The target is holo-[acyl-carrier-protein] synthase from Eubacteriales, the enzyme that attaches the phosphopantetheine arm to acyl carrier protein. The site is mainly a face of beta strands, where hydrophobic side chains lie among threonines and a few charged residues.

Target sequence: MIAGIGMDMVEIHRVVKACERAAFLKKYFTEAERELIAVDLKRAADNFAVKEAVSKMFGTGFREISPIDIECLRDKLGKPYVNLYGKAAEYKRLLSIDEIYVTITNTRELSAAVAVGETKNEISYESRTDEGD

Starting binder, a 72-residue miniprotein: MSEREREREREKKILRLLYEQAVYDFGIDITFEEFEELVIAKLEGMKDFSGKSIKKLGKAILEVILEAIEKQ

At the start, the binder's helix 1 lay along the target's Ile2, Ile5 and Met7, while helix 3 ran from the target's Tyr101 toward Leu110. Every structure and binding outcome here comes from computation, with nothing measured experimentally. Each round put substitutions into the baseline, meaning the best binder so far, and was compared with it.

## Round 1: K59A

K59A was predicted to impair binding. The binder's Lys59, on helix 3, had hydrogen-bonded to the target's Thr105, whereas alanine only grazed Thr103 and Thr105. Losing that polar reach probably accounted for the drop.

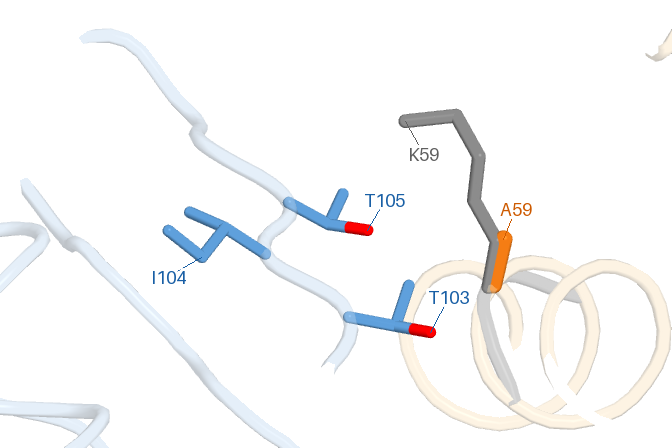
K59A beside the target's Thr103, Ile104 and Thr105, with the old side chain gray, the new one orange and target residues blue. The close-ups each come from a single predicted structure, whose polar contacts are dashed; only those that persist from model to model count as bonds in the text.

## Round 2: Q21K+F26M+I54T+E63F

With Q21K+F26M+I54T+E63F, predicted binding was greatly reduced, and the binder could not be placed reliably. In the baseline, its Gln21 hydrogen-bonded to the target backbone at Ile5 and Met7, Phe26 covered target residues Met7 to Met9, and Ile54 touched the target's Tyr101 and Val116. Its Glu63 was marginal. Disturbing both helices may have been too much, but no single substitution could be blamed.

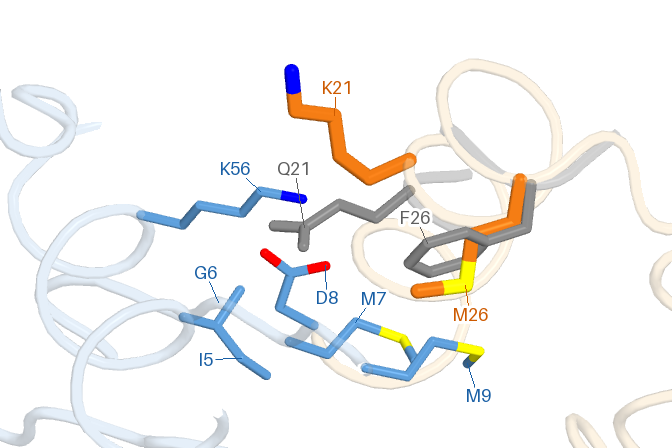
F26M and Q21K, laid onto the earlier design's pose, near target residues Ile5 to Met9 and Lys56.

## Round 3: V23K+E63R

V23K+E63R left predicted binding about unchanged. Binder position 23 made no lasting contact as either residue. Arg63 hydrogen-bonded to the target's Thr105, which glutamate had hardly reached, but the binder's Lys59 lost its own bond to that threonine. One donor apparently replaced another.

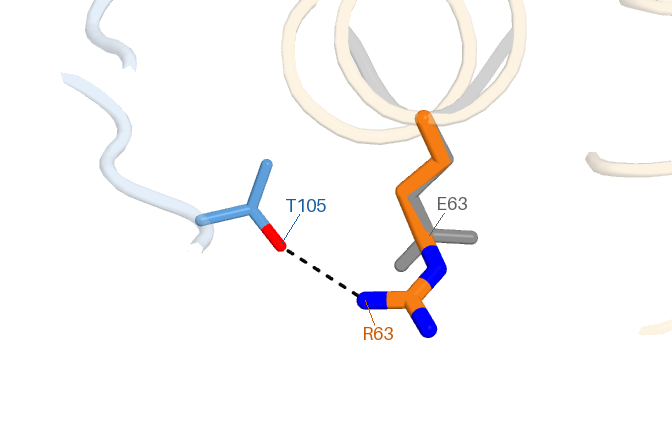
E63R next to the target's Thr105.

## Round 4: K55E+E70L

K55E+E70L was predicted to improve binding and became the baseline. The binder's Lys55 had hydrogen-bonded to the target backbone at Pro80. Glu55 kept the contact with the target's Tyr101, formed a salt bridge with Lys79 and bonded through its own backbone to Thr103. The binder's Lys59 now bonded to the target backbone at Ile104, although Ser50 lost its bond to the target's Lys79.

Binder position 70 only brushed the target's Thr107 before and after. Putting an acid beside the target's lysine was therefore the likelier cause, though the pair was not separated here.

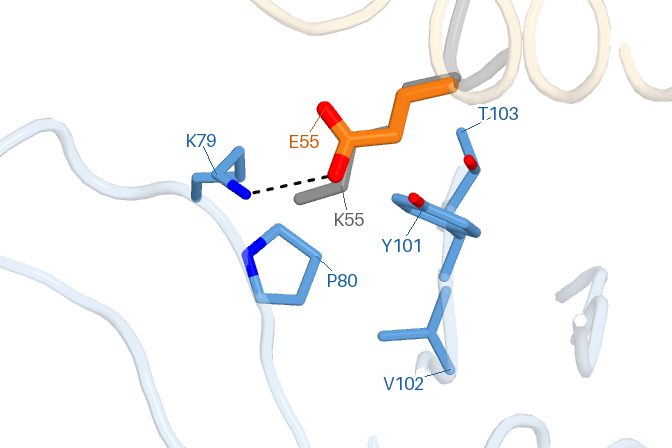
K55E among the target's Lys79, Pro80, Tyr101, Val102 and Thr103.

## Round 5: L17S+D25L

L17S+D25L scored below the baseline. On helix 1, Ser17 still touched the target's Ile5, but with less hydrophobic surface to offer than leucine. Leu25 could not keep the aspartate's salt bridge to the target's Lys56 and made little contact in return. The binder's Lys59 also lost its bond to the target backbone. Either substitution could have been responsible.

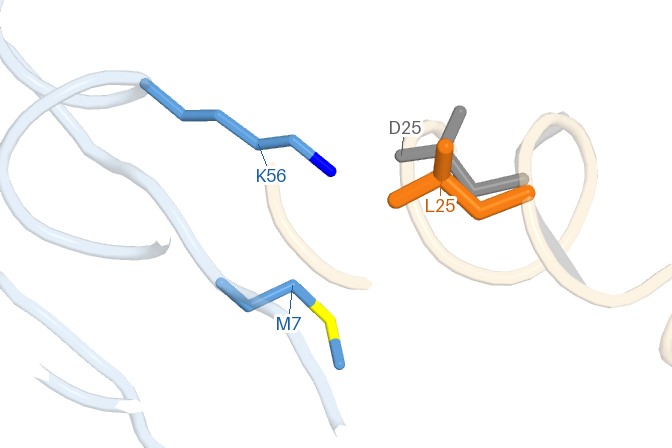
D25L near the target's Met7 and Lys56.

## Round 6: G58A

Predicted binding was essentially unchanged by G58A. The binder's Gly58, on helix 3, had sat at the edge of contact with the target's Thr103 and Val114. The new methyl group reached Val114, while the binder's Leu62 lost touch with the target's Ile104. Any gain was apparently too small to register.

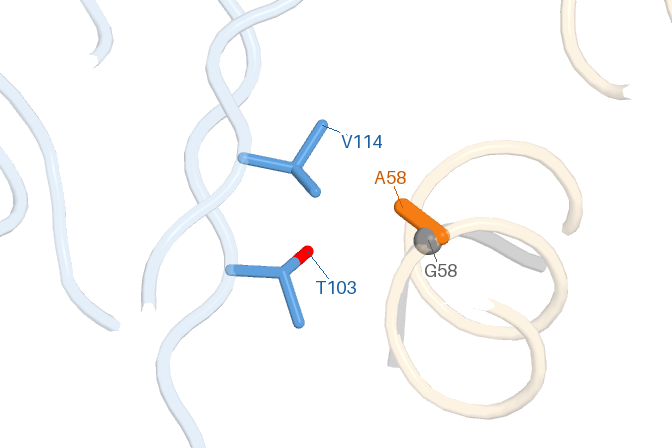
G58A facing the target's Thr103 and Val114.

## Round 7: E55V

E55V was predicted to impair binding. Valine kept the contact with the target's Tyr101 but lost the salt bridge to Lys79 and the backbone bond to Thr103. This single substitution supported the idea that an acid suits binder position 55, although valine's poor helix propensity may also have mattered.

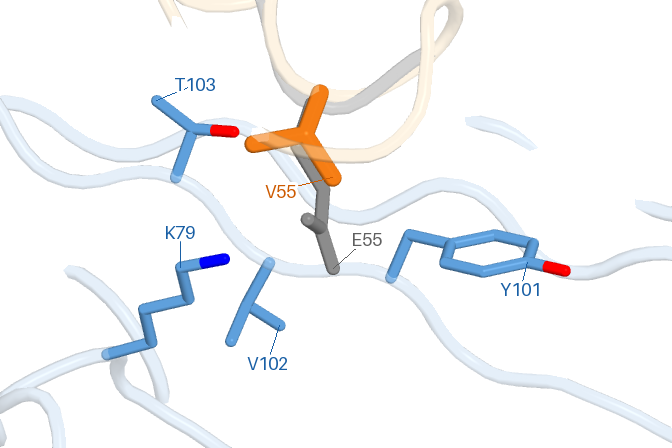
E55V with the target's Lys79, Tyr101, Val102 and Thr103.

## Round 8: Q21I+K59A

Q21I+K59A scored about level with the baseline. The binder's Ile21 exchanged glutamine's hydrogen bonds to the target backbone for nonpolar contact with Met7. Ala59 lost the bond to the target's Ile104, and the binder's Asp25 lost its salt bridge. Since K59A alone had scored lower in round 1, isoleucine may have compensated, or Lys59 may have mattered less in this baseline.

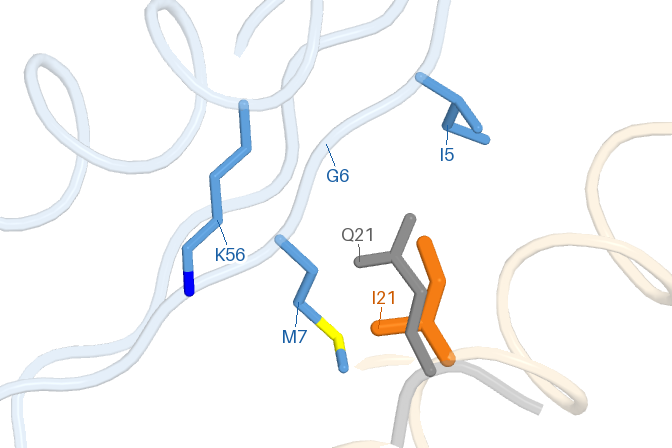
Q21I beside the target's Ile5, Gly6, Met7 and Lys56.

## Round 9: L18M

L18M reduced predicted binding. The binder's Leu18, on helix 1, had rested against the target's Ile5 and Val114, and methionine reached Met7 as well. However, the binder's Gln21 lost its bond to the target's Ile5 backbone, and Leu66 lost contact with the target's Leu110. The longer, more flexible side chain may have unsettled the fit.

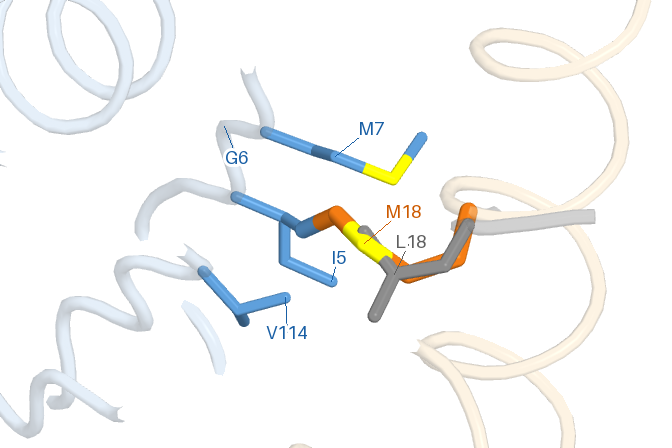
L18M among the target's Ile5, Gly6, Met7 and Val114.

## Round 10: L17D+E55V+K59L+E63T

L17D+E55V+K59L+E63T scored far below the baseline and gave no dependable model of the complex. It put a charge where the binder's Leu17 had met the target's Ile5, and removed the side chains that had engaged the target's Lys79, Ile104 backbone and Thr105. E55V had already been unfavorable alone, but the share of the others was unclear.

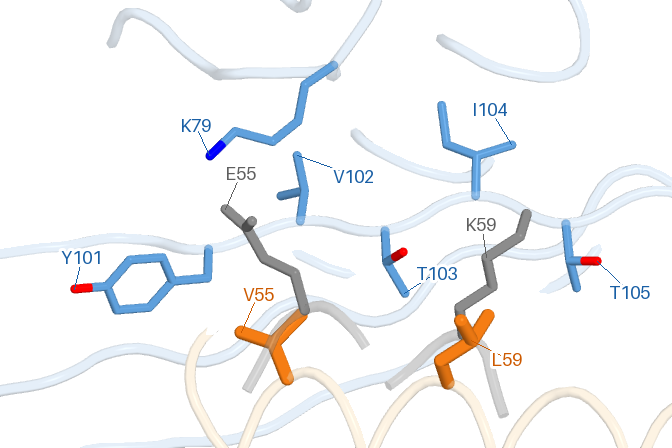
E55V and K59L near the target's Lys79 and Tyr101 to Thr105.

## Round 11: R10S

With R10S, predicted binding was reduced. The binder's Arg10, on helix 1, had formed a salt bridge with the target's Glu118. Serine touched the target's Ile2 instead, which seemed a poor exchange for a charge pair at this end of the interface.

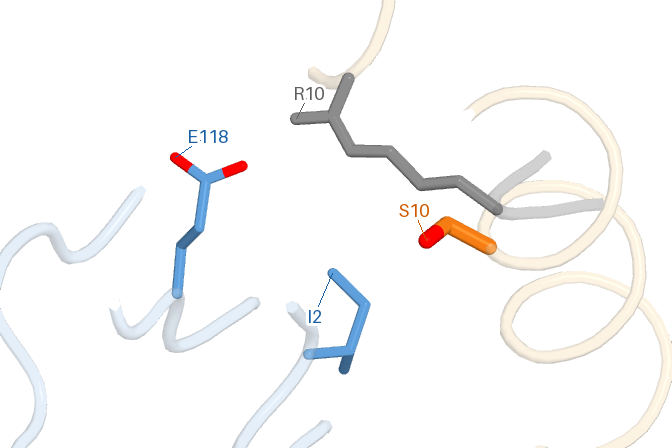
R10S near the target's Ile2 and Glu118.

## Round 12: L62F

L62F was predicted to impair binding severely, leaving the binder's position uncertain. Its Leu62 had sat in the middle of the strand face, against the target's Met7, Ile104, Thr105 and Ala112 to Val114. A rigid aromatic ring probably could not fit where helix 3 came so close to the sheet.

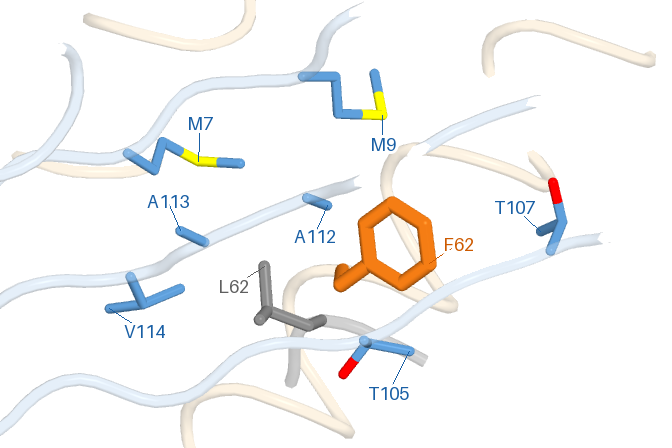
L62F over the target's Met7, Met9, Thr105, Thr107 and Ala112 to Val114.

## Round 13: L18F+A22V+L62I+L66Y

Predicted binding fell sharply with L18F+A22V+L62I+L66Y. On helix 1, Phe18 added contact with the target's Gly6 and Val22 with Met7, while the binder's Gln21 lost its bonds to the target backbone. On helix 3, Ile62 no longer reached the target's Met7 or Ile104, and Tyr66 lost Ala112. The combined bulk may have kept the helices from seating closely.

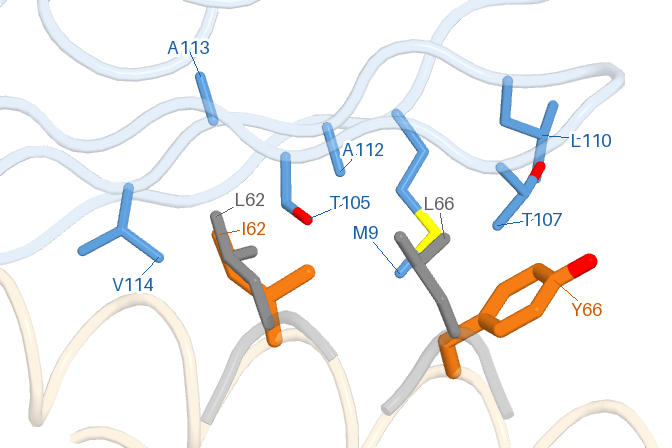
L62I and L66Y against the target's Met9, Thr105, Thr107, Leu110 and Ala112 to Val114.

## Round 14: G58I

G58I scored above the baseline and was carried forward. Isoleucine lay against the target's Tyr101 and Thr103, apparently filling space that glycine left empty and alanine was too short to occupy. Helix 1 adjusted too: the binder's Gln21 traded its hydrogen bonds to the target backbone for packing against Ile5 and Met7. Those bonds thus appeared dispensable, as round 8 had suggested.

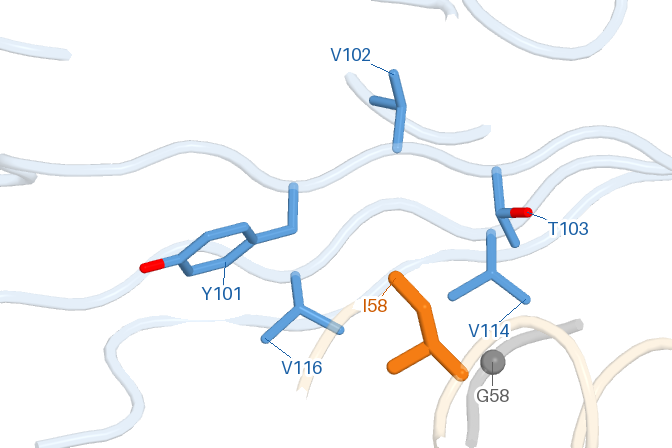
G58I with the target's Tyr101, Val102, Thr103, Val114 and Val116.

## Round 15: E20G

E20G made no appreciable difference to predicted binding. Neither residue at this helix 1 position held a contact with the target. Small shifts elsewhere, including the binder's Ile58 reaching the target's Val114, brought no net benefit.

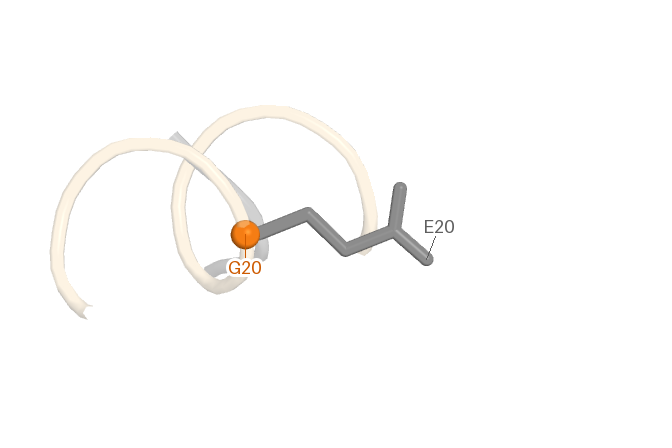
E20G, with no target residue close enough to draw.

## Round 16: D25Q+L62A+E63R+I69V

D25Q+L62A+E63R+I69V improved predicted binding and became the baseline. The binder's Asp25 had by now drifted almost out of contact, whereas Gln25 touched the target's Met7 and hydrogen-bonded to its backbone. Arg63 bonded to the target's Thr105 and the backbone of Asn106, and Val69 preserved the contact with Met9.

Ala62 retained only the target's Val114 from leucine's broad footprint, but the binder's Ile58 now also covered Val114 and Val116, and Leu66 reached the target's Thr105. A smaller residue at 62 may have let its neighbors settle closer. No substitution could be credited alone, particularly as E63R had been part of a neutral pair in round 3.

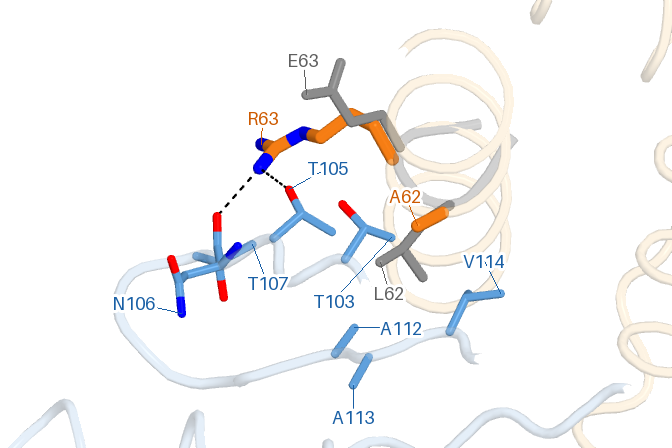
L62A and E63R near the target's Thr103, Thr105 to Thr107 and Ala112 to Val114.

## Round 17: I14V

After I14V, predicted binding stayed about the same, and isoleucine was kept. Both side chains at this helix 1 position touched the target's Ile2, so the extra carbon seemed to matter little.

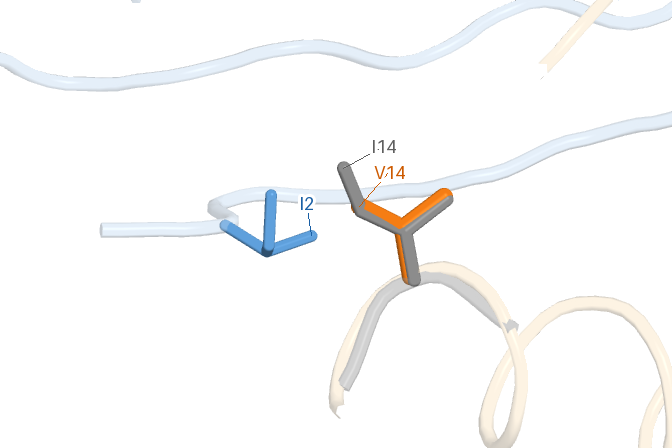
I14V beside the target's Ile2.

## Round 18: R16V

R16V scored on a par with the baseline. Binder position 16, on helix 1, had no persistent target contact with either side chain, consistent with its charge contributing little to the interface.

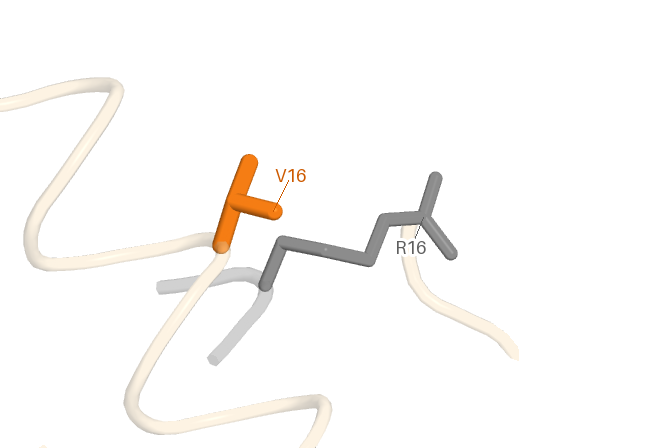
R16V, with no target residue near enough to show.

## Round 19: L17P+F26W+I58S+L66A

L17P+F26W+I58S+L66A was predicted to impair binding greatly. Proline, which tends to break helices, entered helix 1, and the binder's Arg10 and Lys13 lost their contacts with the target's Glu118 and Ile2. Trp26 met the same target residues as phenylalanine. Ser58 lost the target's Tyr101 and Val116, and Ala66 only skimmed the patch around Met9 and Leu110. New hydrogen bonds elsewhere did not make up for what was probably both a distorted helix and lost hydrophobic packing.

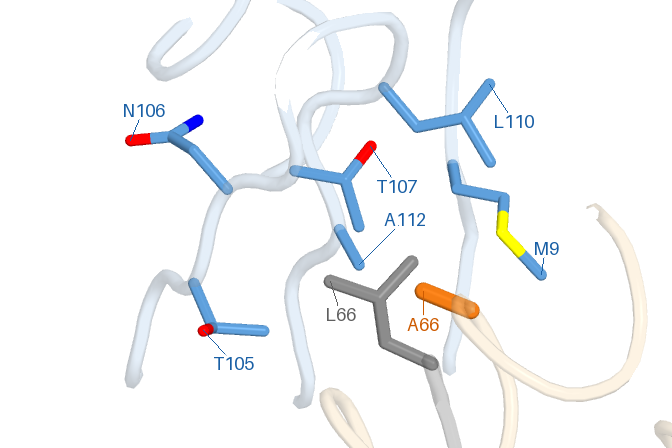
L66A facing the target's Met9, Thr105 to Thr107, Leu110 and Ala112.

## The resulting design

The best design was the round 16 baseline, carrying D25Q+K55E+G58I+L62A+E63R+I69V+E70L. It scored far above the starting binder, and its interface was predicted with confidence.

Final sequence: MSEREREREREKKILRLLYEQAVYQFGIDITFEEFEELVIAKLEGMKDFSGKSIEKLIKAIARVILEAVLKQ

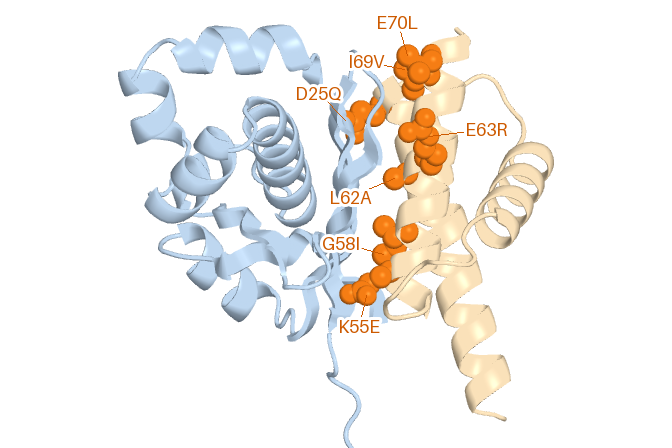
The final complex, with the target pale blue, the binder pale orange and side chains that differ from the start as orange spheres.

## What this target wants

The predictions favored hydrophobic coverage of the strand face, with matched charges at its edges. Single substitutions gave the clearest support to four binder residues: Ile58 against the target's Tyr101 and Thr103, Leu18 against Ile5 and Val114, Glu55 paired with Lys79, and Arg10 paired with Glu118.

The binder's Phe26 and Leu66 also covered much of the modelled site around the target's Met9, though they were only changed in combinations. Long hydrogen-bond donors at binder positions 25, 59 and 63 suited the target's exposed backbone and Thr105, with the value of Lys59 apparently depending on context. Binder position 62 accommodated leucine, or alanine in a design with Ile58.

The predictions argued against phenylalanine at binder position 62, methionine at 18 and removing the charges at 10 or 55. Less certainly, they disfavored proline or polar residues at 17, and shrinking 58 and 66 together. Positions 16, 20 and 23 stayed off the interface, and the changes tried there offered no predicted gain.